Researcher: The target is a DUF1249 domain-containing protein from Gammaproteobacteria, and the binder is a nanobody, numbered sequentially along its chain.

Target: MLGSGYRLWHGEAPRSFAGLMAVYESNYRRLLVLAPGLDTLEAAVSRVPGCLDLHLRVLERHRYTTLLHLTYYFDEPGGGLRADPDLTIRVYHDARQAEAVACTRPQRGGGEGCTLAGRWRMNRFLEKWLAYCLAQGHGFPPAARPRRARLAAADPAVP

Starting nanobody: EVQLAESGGGLVEPGGSLRLSCAASGRTGGILNMGWGRQAPGKQRELVATIMGNGKTNYVDSVKGRFTISRDNAKNTVYLQMNSLKPEDTAVYYCNAEVPGRGYDFYDSWGQGTQVTVSS

The predicted pose of the binder on its target:
């Protein structure tokens, strides 16, 4: 809950196609701040003291698009890991858009994720989630760089 | 899944101080944000202070400069130091934790509350 009725206002935000594209553009900008070296990453973990570890893994890389996975992991009873929120994100580099992919199982009838409302909900969640990650100080610099950027990902005011 | 236990409420004279504590237990690994809300008699619950895991804080204007939120991440405990208390601060104070949820949303977990009464 974000206080002051943010949730109610958010529920009345436009569910138009143009509004969804604006969310995709906002998500692209935030994702590039989070992962400025996305073009060379394969897998990385962002660790900020006092915050959940944020995991990024590139699933597919094509000339003009990148598909990646972003999540936290939690231990499961009985072993193994549960990924949550477990988002797959498609980045359209030429369009400068990033979408949380809501319609990933068309052979199962697609479900809510293939509707405008479902795409809207998932991508507004991604927008809020990326904002939290950035406010916490998460970041994924290029994978080959053990550096002061990694020290900056740890809050300098926190030991 | 997340349980929140508040303590530290009580009766205090105007101008006095109290320190509230909230210990989180259960599946605390998913907590993204913690804070305090309050509900005065006959009024809606309002969020008054929040703190992220990295120590970043927010306050509503009515408590800025008087209240301080802090967090001990090792203990999953959040504190609210309330100074210069006014009768208008009289309320039940609730601890809050924001966690990720299914269905592409965040959910709040709230404690049972602790009464703070500011009166002569």
């Amino acid at each position: 809950m974000l206080g002051s009725g943010y949730r109610l206002w958010h529920g009345e935000a436009p569910r138009s196609f143009a509004g969804l594209m604006a969310v995709y553009e906002s998500n692209y900008r935030r994702l590039l701040v989070l992962a400025p070296g996305l073009d060379t990453l394969e897998a990385a973990v962002s660790r900020v003291p006092g915050c959940l570890d944020l995991h990024l893994r590139v699933l597919e890389r094509h000339r003009y698009t990148t598909l990646l996975h972003l999540t936290y992991y939690f231990d499961e009873p009985g072993g193994g890991l549960r990924a949550d929120p477990d988002l797959t994100i498609r980045v359209y580099h030429d369009a400068r858009q990033a979408e949380a992919v809501a319609c990933t199982r068309p052979q199962r009838g697609g479900g809510e994720g293939c509707t405008l409302a479902g795409r809207w909900r998932m991508n507004r969640f991604l927008e809020k989630w990326l904002a939290y990650c950035l406010a916490q100080g998460h970041g994924f610099p290029p994978a080959a760089r053990p550096r002061r950027a990694r020290l900056a990902a740890a809050d300098p005011a926190v030991p | 899944e997340v349980q929140l236990a508040e303590s530290g409420g009580g009766l205090v004279e105007p101008g006095g101080s109290l320190r509230l504590s909230c210990a989180a237990s259960g599946r605390t690994g998913g907590i993204l944000n913690m804070g305090w809300g309050r509900q005065a008699p006959g009024k809606q619950r309002e969020l008054v202070a929040t703190i992220m895991g990295n120590g970043k804080t927010n306050y509503v204007d009515s408590v800025k400069g008087r209240f301080t939120i802090s967090r001990d991440n090792a203990k999953n405990t959040v504190y609210l130091q309330m100074n210069s208390l006014k009768p208008e601060d009289t309320a039940v104070y609730y601890c809050n934790a924001e966690v990720p949820g299914r269905g592409y949303d965040f959910y709040d977990s709230w404690g049972q509350g602790t009464q703070v009464t500011v009166s002569s």

Which site is involved?

Modeller: It spans a helical stretch from the target's Arg121 to Gln136, strand residues including Tyr72, Phe74 and Asp84, and nearby loops. Every structure here, and every gain, loss or tie, is a computed estimate rather than a measurement.

Researcher: The first round makes Gly30→Arg in CDR1 and Arg102→Gly in CDR3. What happens?

Modeller: The nanobody is predicted to bind much more tightly, and both changes are kept. The starting design has no reliable pose. Now Arg30 lies against the target's Phe74 and forms a salt bridge with Asp84, despite the like charge of Arg82 nearby. The backbone of the binder's Gly102 hydrogen-bonds to that same aspartate.

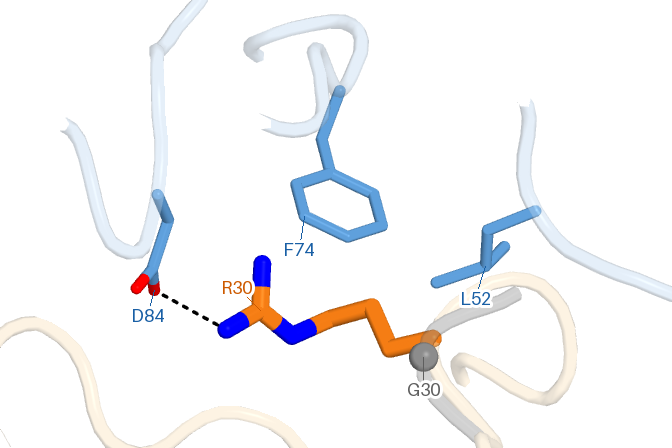
Gly30→Arg near Leu52, Phe74 and Asp84, with the old side chain gray, the new one orange and target residues blue. Here and below, any dashes link polar atoms that lie close in one sampled model; only those that persist from model to model count as bonds in the text.

Researcher: What about Leu32→Lys in CDR1?

Modeller: It comes out far behind the best design so far in the prediction. Leu32 nestles against the target's Leu52, Tyr72 and Tyr132, with a backbone hydrogen bond to Tyr132. With lysine, no dependable pose emerges. In this arrangement, a charge may be hard to accommodate among those largely nonpolar neighbours.

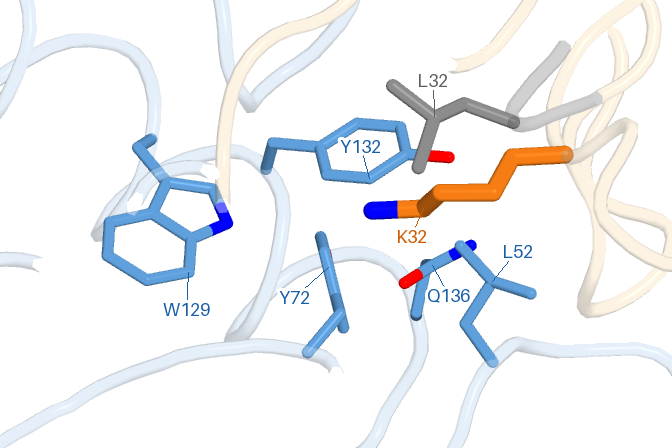
Leu32→Lys laid onto the earlier pose, with the target's Leu52, Tyr72, Tyr132 and Gln136.

Researcher: And Gly53→Ser with Asn54→Gly, both in CDR2?

Modeller: Predicted binding is much weaker, and the pose becomes uncertain. Gly53 only grazes the target's Pro49 to Cys51, whereas Asn54 rests on Gln136 and hydrogen-bonds to the backbone of Ala135 and Gln136. Removing that amide is a plausible cause, though the two changes cannot be separated.

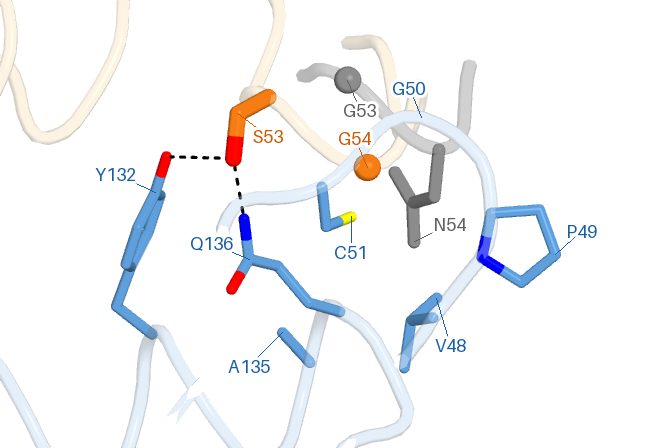
Asn54→Gly and Gly53→Ser near the target's Pro49, Cys51, Ala135 and Gln136.

Researcher: How do Thr50→Asp in CDR2 and Phe106→Ile in CDR3 fare?

Modeller: They fall far behind in the prediction. Binder position 50 touches the target's Leu2 either way, but now puts a charge against it. Phe106 sits on the target's Phe125 and Trp129. Isoleucine keeps Phe125, loses Trp129 and meets Tyr6 and Lys128, adding a backbone hydrogen bond to Tyr6. Either the new charge or the missing ring could be costly.

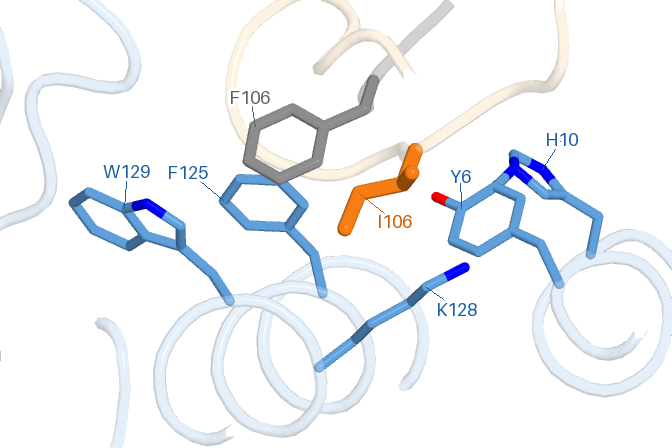
Phe106→Ile with the target's Tyr6, Phe125, Lys128 and Trp129.

Researcher: What does Arg30→Leu do alone?

Modeller: That variant is predicted to bind far more weakly. Leucine still contacts the target's Phe74 but cannot form the salt bridge to Asp84. The pose moves, costing the binder's Leu32 its backbone hydrogen bond to the target's Tyr132, and Asn33 its contact with that ring. The charge pair seems to help position all of CDR1.

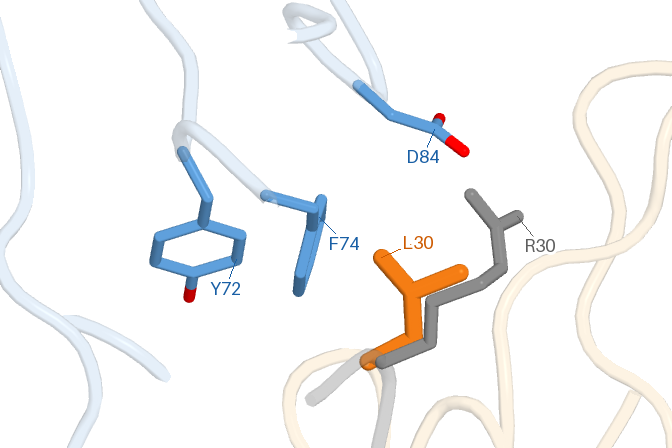
Arg30→Leu, with the old binder laid onto the new pose, near the target's Tyr72, Phe74 and Asp84.

Researcher: Suppose we combine Leu32→Phe and Gly53→Pro?

Modeller: The prediction puts them well behind, by a large margin, with no trustworthy pose. A ring may not fit where Leu32 meets the target's Leu52, Tyr72 and Tyr132, or proline may constrain CDR2 beside the target's Gly50. Both explanations are guesses.

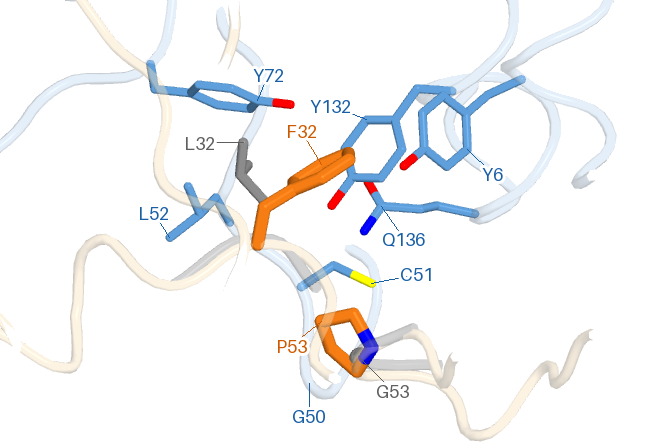
Leu32→Phe and Gly53→Pro laid onto the earlier pose, with the target's Gly50, Leu52, Tyr72 and Tyr132.

Researcher: What of Leu32→Met with Gly102→Arg?

Modeller: This pair is predicted to bind more weakly. Methionine preserves the leucine's contacts with the target's Tyr72 and Tyr132 but loses Leu52. Arg102 finds no lasting partner, and the backbone hydrogen bond to the target's Asp84 disappears. The binder's Asn54 also loses its bond to Ala135.

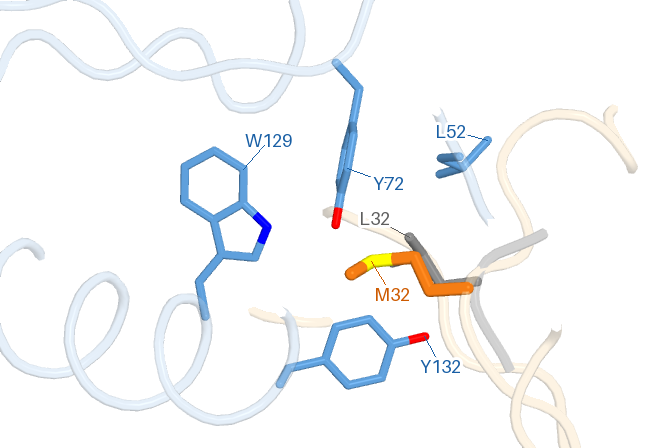
Leu32→Met among the target's Leu52, Tyr72, Trp129 and Tyr132.

Researcher: And Gly102→Arg by itself?

Modeller: It too comes out behind in the prediction. The backbone bond to the target's Asp84 gives way to a glancing contact with Arg82, another positive residue. Glycine probably lets the loop approach without that repulsion. Since this change is enough to cause a loss, the previous round says little about methionine.

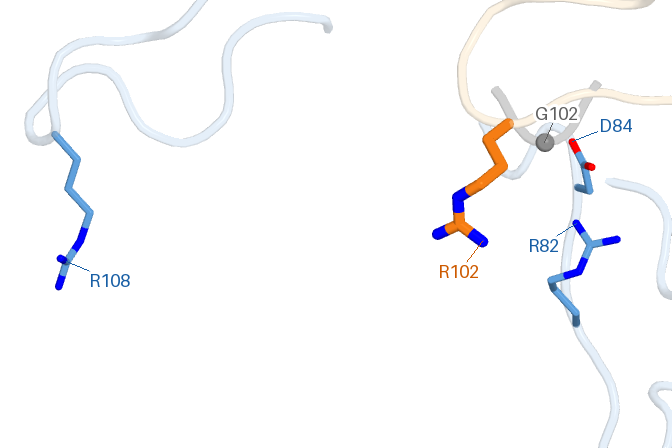
Gly102→Arg near the target's Arg82, Asp84 and Arg108.

Researcher: What follows from Asn54→Lys with Asn96→Leu in CDR3?

Modeller: Much weaker binding is predicted, without a settled pose. Asn96 merely brushes the target's Met1, so suspicion falls on Asn54, whose short amide may suit the backbone of the target's Ala135 and Gln136 better than a long, charged chain. Neither change is isolated, however.

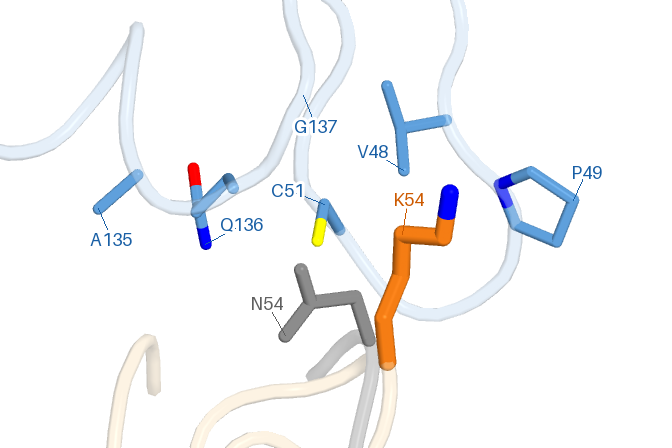
Asn54→Lys laid onto the earlier pose, near the target's Pro49, Ala135, Gln136 and Gly137.

Researcher: How about Gly53→Arg and Phe106→Trp?

Modeller: Together they trail in the prediction. Arg53 hydrogen-bonds to the target's Gly50 backbone and lies on Cys51 and Leu52, while Trp106 adds Tyr132 to the contacts with Phe125 and Trp129. But the pose shifts, and the binder's Asn54 picks up Cys51 while losing its Ala135 bond and its packing on Gln136. The new contacts apparently do not repay that displacement.

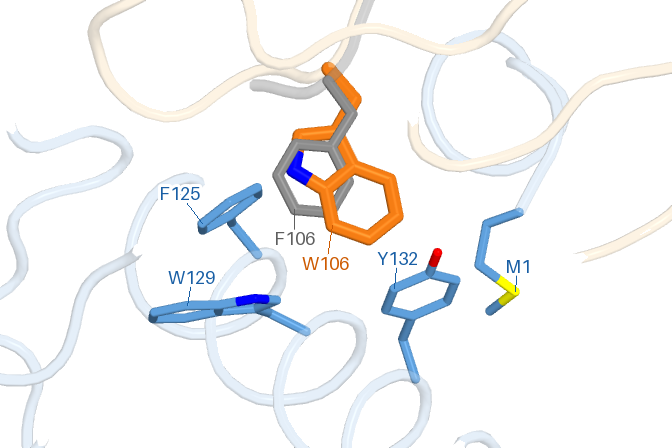
Phe106→Trp with the target's Phe125, Trp129 and Tyr132.

Researcher: What about Glu98→Asp and Pro100→Met, both in CDR3?

Modeller: The pair is predicted to bind more tightly and joins the best design so far. Glu98 touches the target's Met1 and hydrogen-bonds to Tyr6. The shorter aspartate instead forms a salt bridge with Lys128, and both packs against and hydrogen-bonds to Tyr132. Pro100 covers the target's Phe74 and Asp84, while flexible methionine also reaches Tyr72, Pro85 and Phe125.

The pose adjusts: the binder's Tyr104 gains Pro85 and Phe106 gains Lys128, while Leu32 leaves the target's Leu52 and Gly102 loses its Asp84 bond. Either change, or both, could account for the gain.

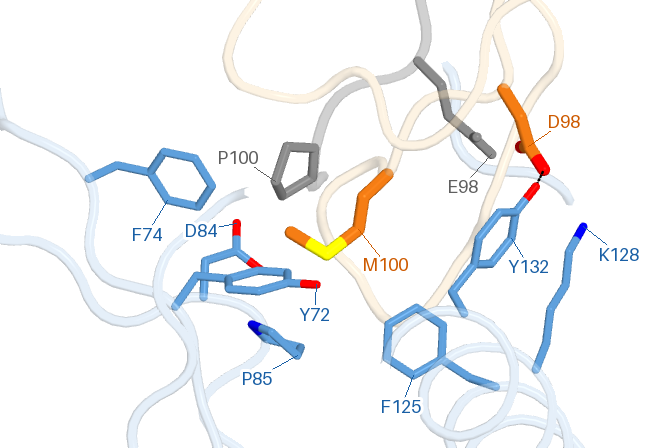
Pro100→Met and Glu98→Asp with the target's Tyr72, Phe74, Pro85, Phe125, Lys128 and Tyr132.

Researcher: On this background, what does Leu32→Lys do?

Modeller: This time it comes out ahead in the prediction and is carried forward. Leu32 now rests only on the target's Tyr132, with a backbone hydrogen bond to Gln136. Lysine keeps the Tyr132 packing and hydrogen-bonds to Tyr72 instead, although the binder's Arg30 loses Phe74 and Met100 loses Asp84. The shifted pose probably leaves room for a charged tip that the earlier one could not accept.

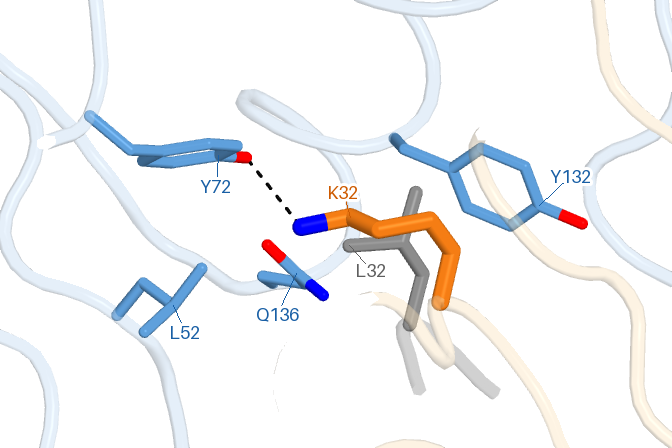
Leu32→Lys with the target's Leu52, Tyr72, Tyr132 and Gln136.

Researcher: And Arg30→Trp with Lys56→Arg in CDR2?

Modeller: Predicted binding weakens greatly. Tryptophan lies on the target's Phe74 and Asp84 but supplies no salt bridge. Where Lys56 hardly reaches the target's Ala135, arginine packs against it and hydrogen-bonds to its backbone, and the binder's Lys32 gains packing on Tyr72. As with leucine at position 30, the missing charge pair is the likely cost.

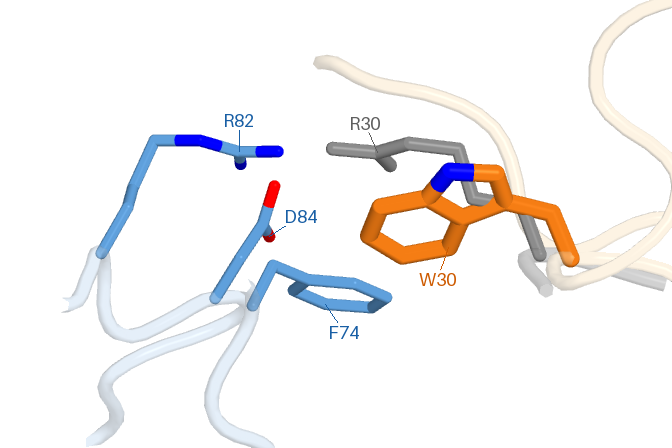
Arg30→Trp near the target's Phe74, Arg82 and Asp84.

Researcher: What happens with Asn33→Ile in CDR1 and Asp98→Glu?

Modeller: The variant is predicted to bind more weakly. Binder position 33 contacts the target's Tyr132 either way. Glutamate keeps the Tyr132 contacts but exchanges the Lys128 salt bridge for a hydrogen bond to Tyr6. That suggests length matters as well as charge at position 98, though isoleucine may contribute.

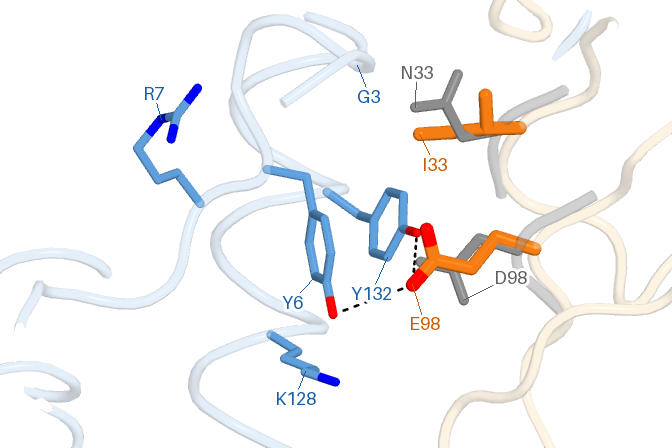
Asp98→Glu and Asn33→Ile with the target's Tyr6, Lys128 and Tyr132.

Researcher: What about Asn54→Ser with Gly103→Val in CDR3?

Modeller: They land far behind in the prediction, with no convincing pose. Serine may be too short to reproduce Asn54's bonds to the target's Ala135 and Gln136. Gly103 only skims the target's Arg121, but a branched residue could also disturb the loop's shape.

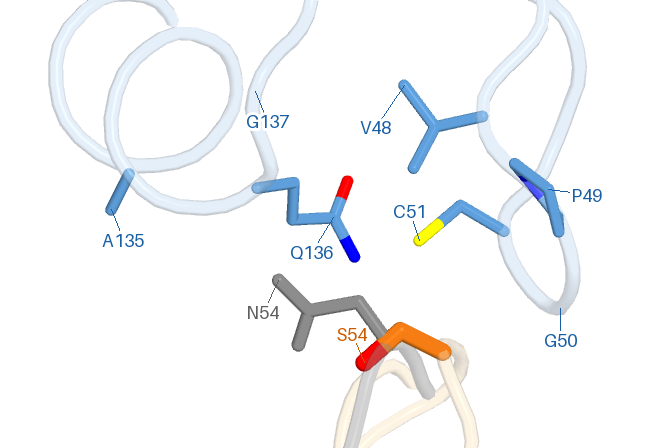
Asn54→Ser near the target's Ala135, Gln136 and Gly137.

Researcher: And Arg30→Tyr with Met100→His?

Modeller: The result is much weaker predicted binding. Tyrosine contacts the target's Phe74 and Arg82 and hydrogen-bonds to the latter, but the Asp84 salt bridge is gone. Histidine keeps Pro85 and bonds to Asp84, trading Tyr72 and Phe125 for Phe74. The binder's Lys32 swaps its Tyr72 bond for a backbone bond to Tyr132, Asn54 loses its Ala135 bond, and Asp98 its Lys128 bridge. Losing both charge pairs probably outweighs the new hydrogen bonds.

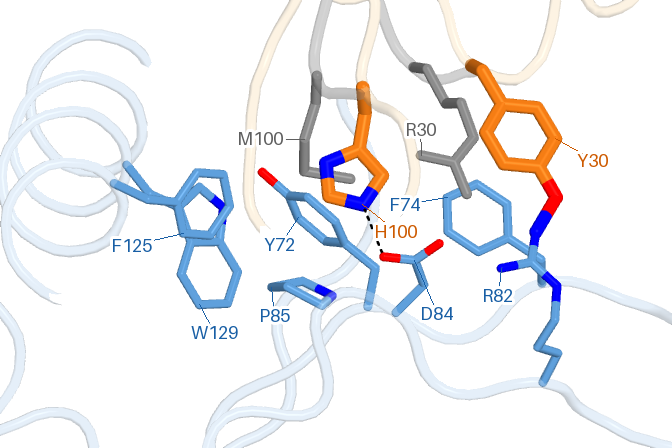
Met100→His and Arg30→Tyr with the target's Tyr72, Phe74, Arg82, Asp84, Pro85 and Phe125.

Researcher: Which design is best overall?

Modeller: The one carrying Gly30→Arg, Leu32→Lys, Glu98→Asp, Pro100→Met and Arg102→Gly. It has a confidently modelled interface and is predicted to bind far more tightly than the start.

Its sequence is: EVQLAESGGGLVEPGGSLRLSCAASGRTGRIKNMGWGRQAPGKQRELVATIMGNGKTNYVDSVKGRFTISRDNAKNTVYLQMNSLKPEDTAVYYCNADVMGGGYDFYDSWGQGTQVTVSS

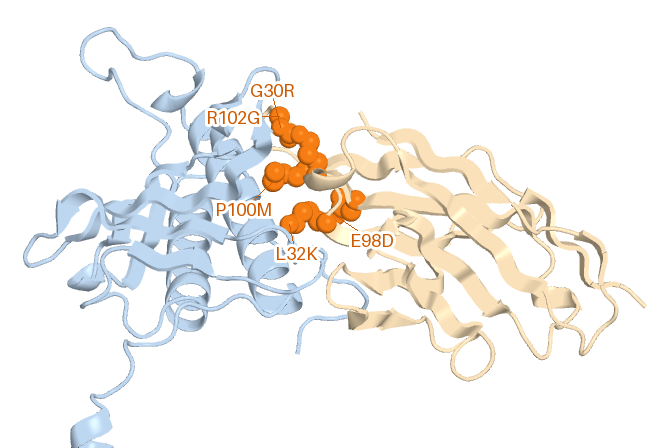
The whole final complex, with the target pale blue, the binder pale orange and side chains that differ from the start as orange spheres.

Researcher: What does this target want from a binder?

Modeller: The predictions favor two charge pairs: the binder's Arg30 with the target's Asp84, and a short acid, Asp98, with Lys128. They also favor nonpolar and aromatic side chains around the target's Phe125, supplied by the binder's Met100, Tyr104 and Phe106. The target's Tyr132 is a hub, touched by the binder's Lys32, Asn33, Met52, Asp98 and Phe106.

Asparagine looks preferable at binder position 54, bonding to the backbone of the target's Ala135 and Gln136, although it is only ever replaced alongside another change. Lysine at 32 is favored only after the changes at 98 and 100. The predictions argue against uncharged residues at 30, arginine at 102 and, less certainly, larger residues at 53. Extra contacts tend not to pay when they displace the salt bridges or Asn54's hydrogen bonds.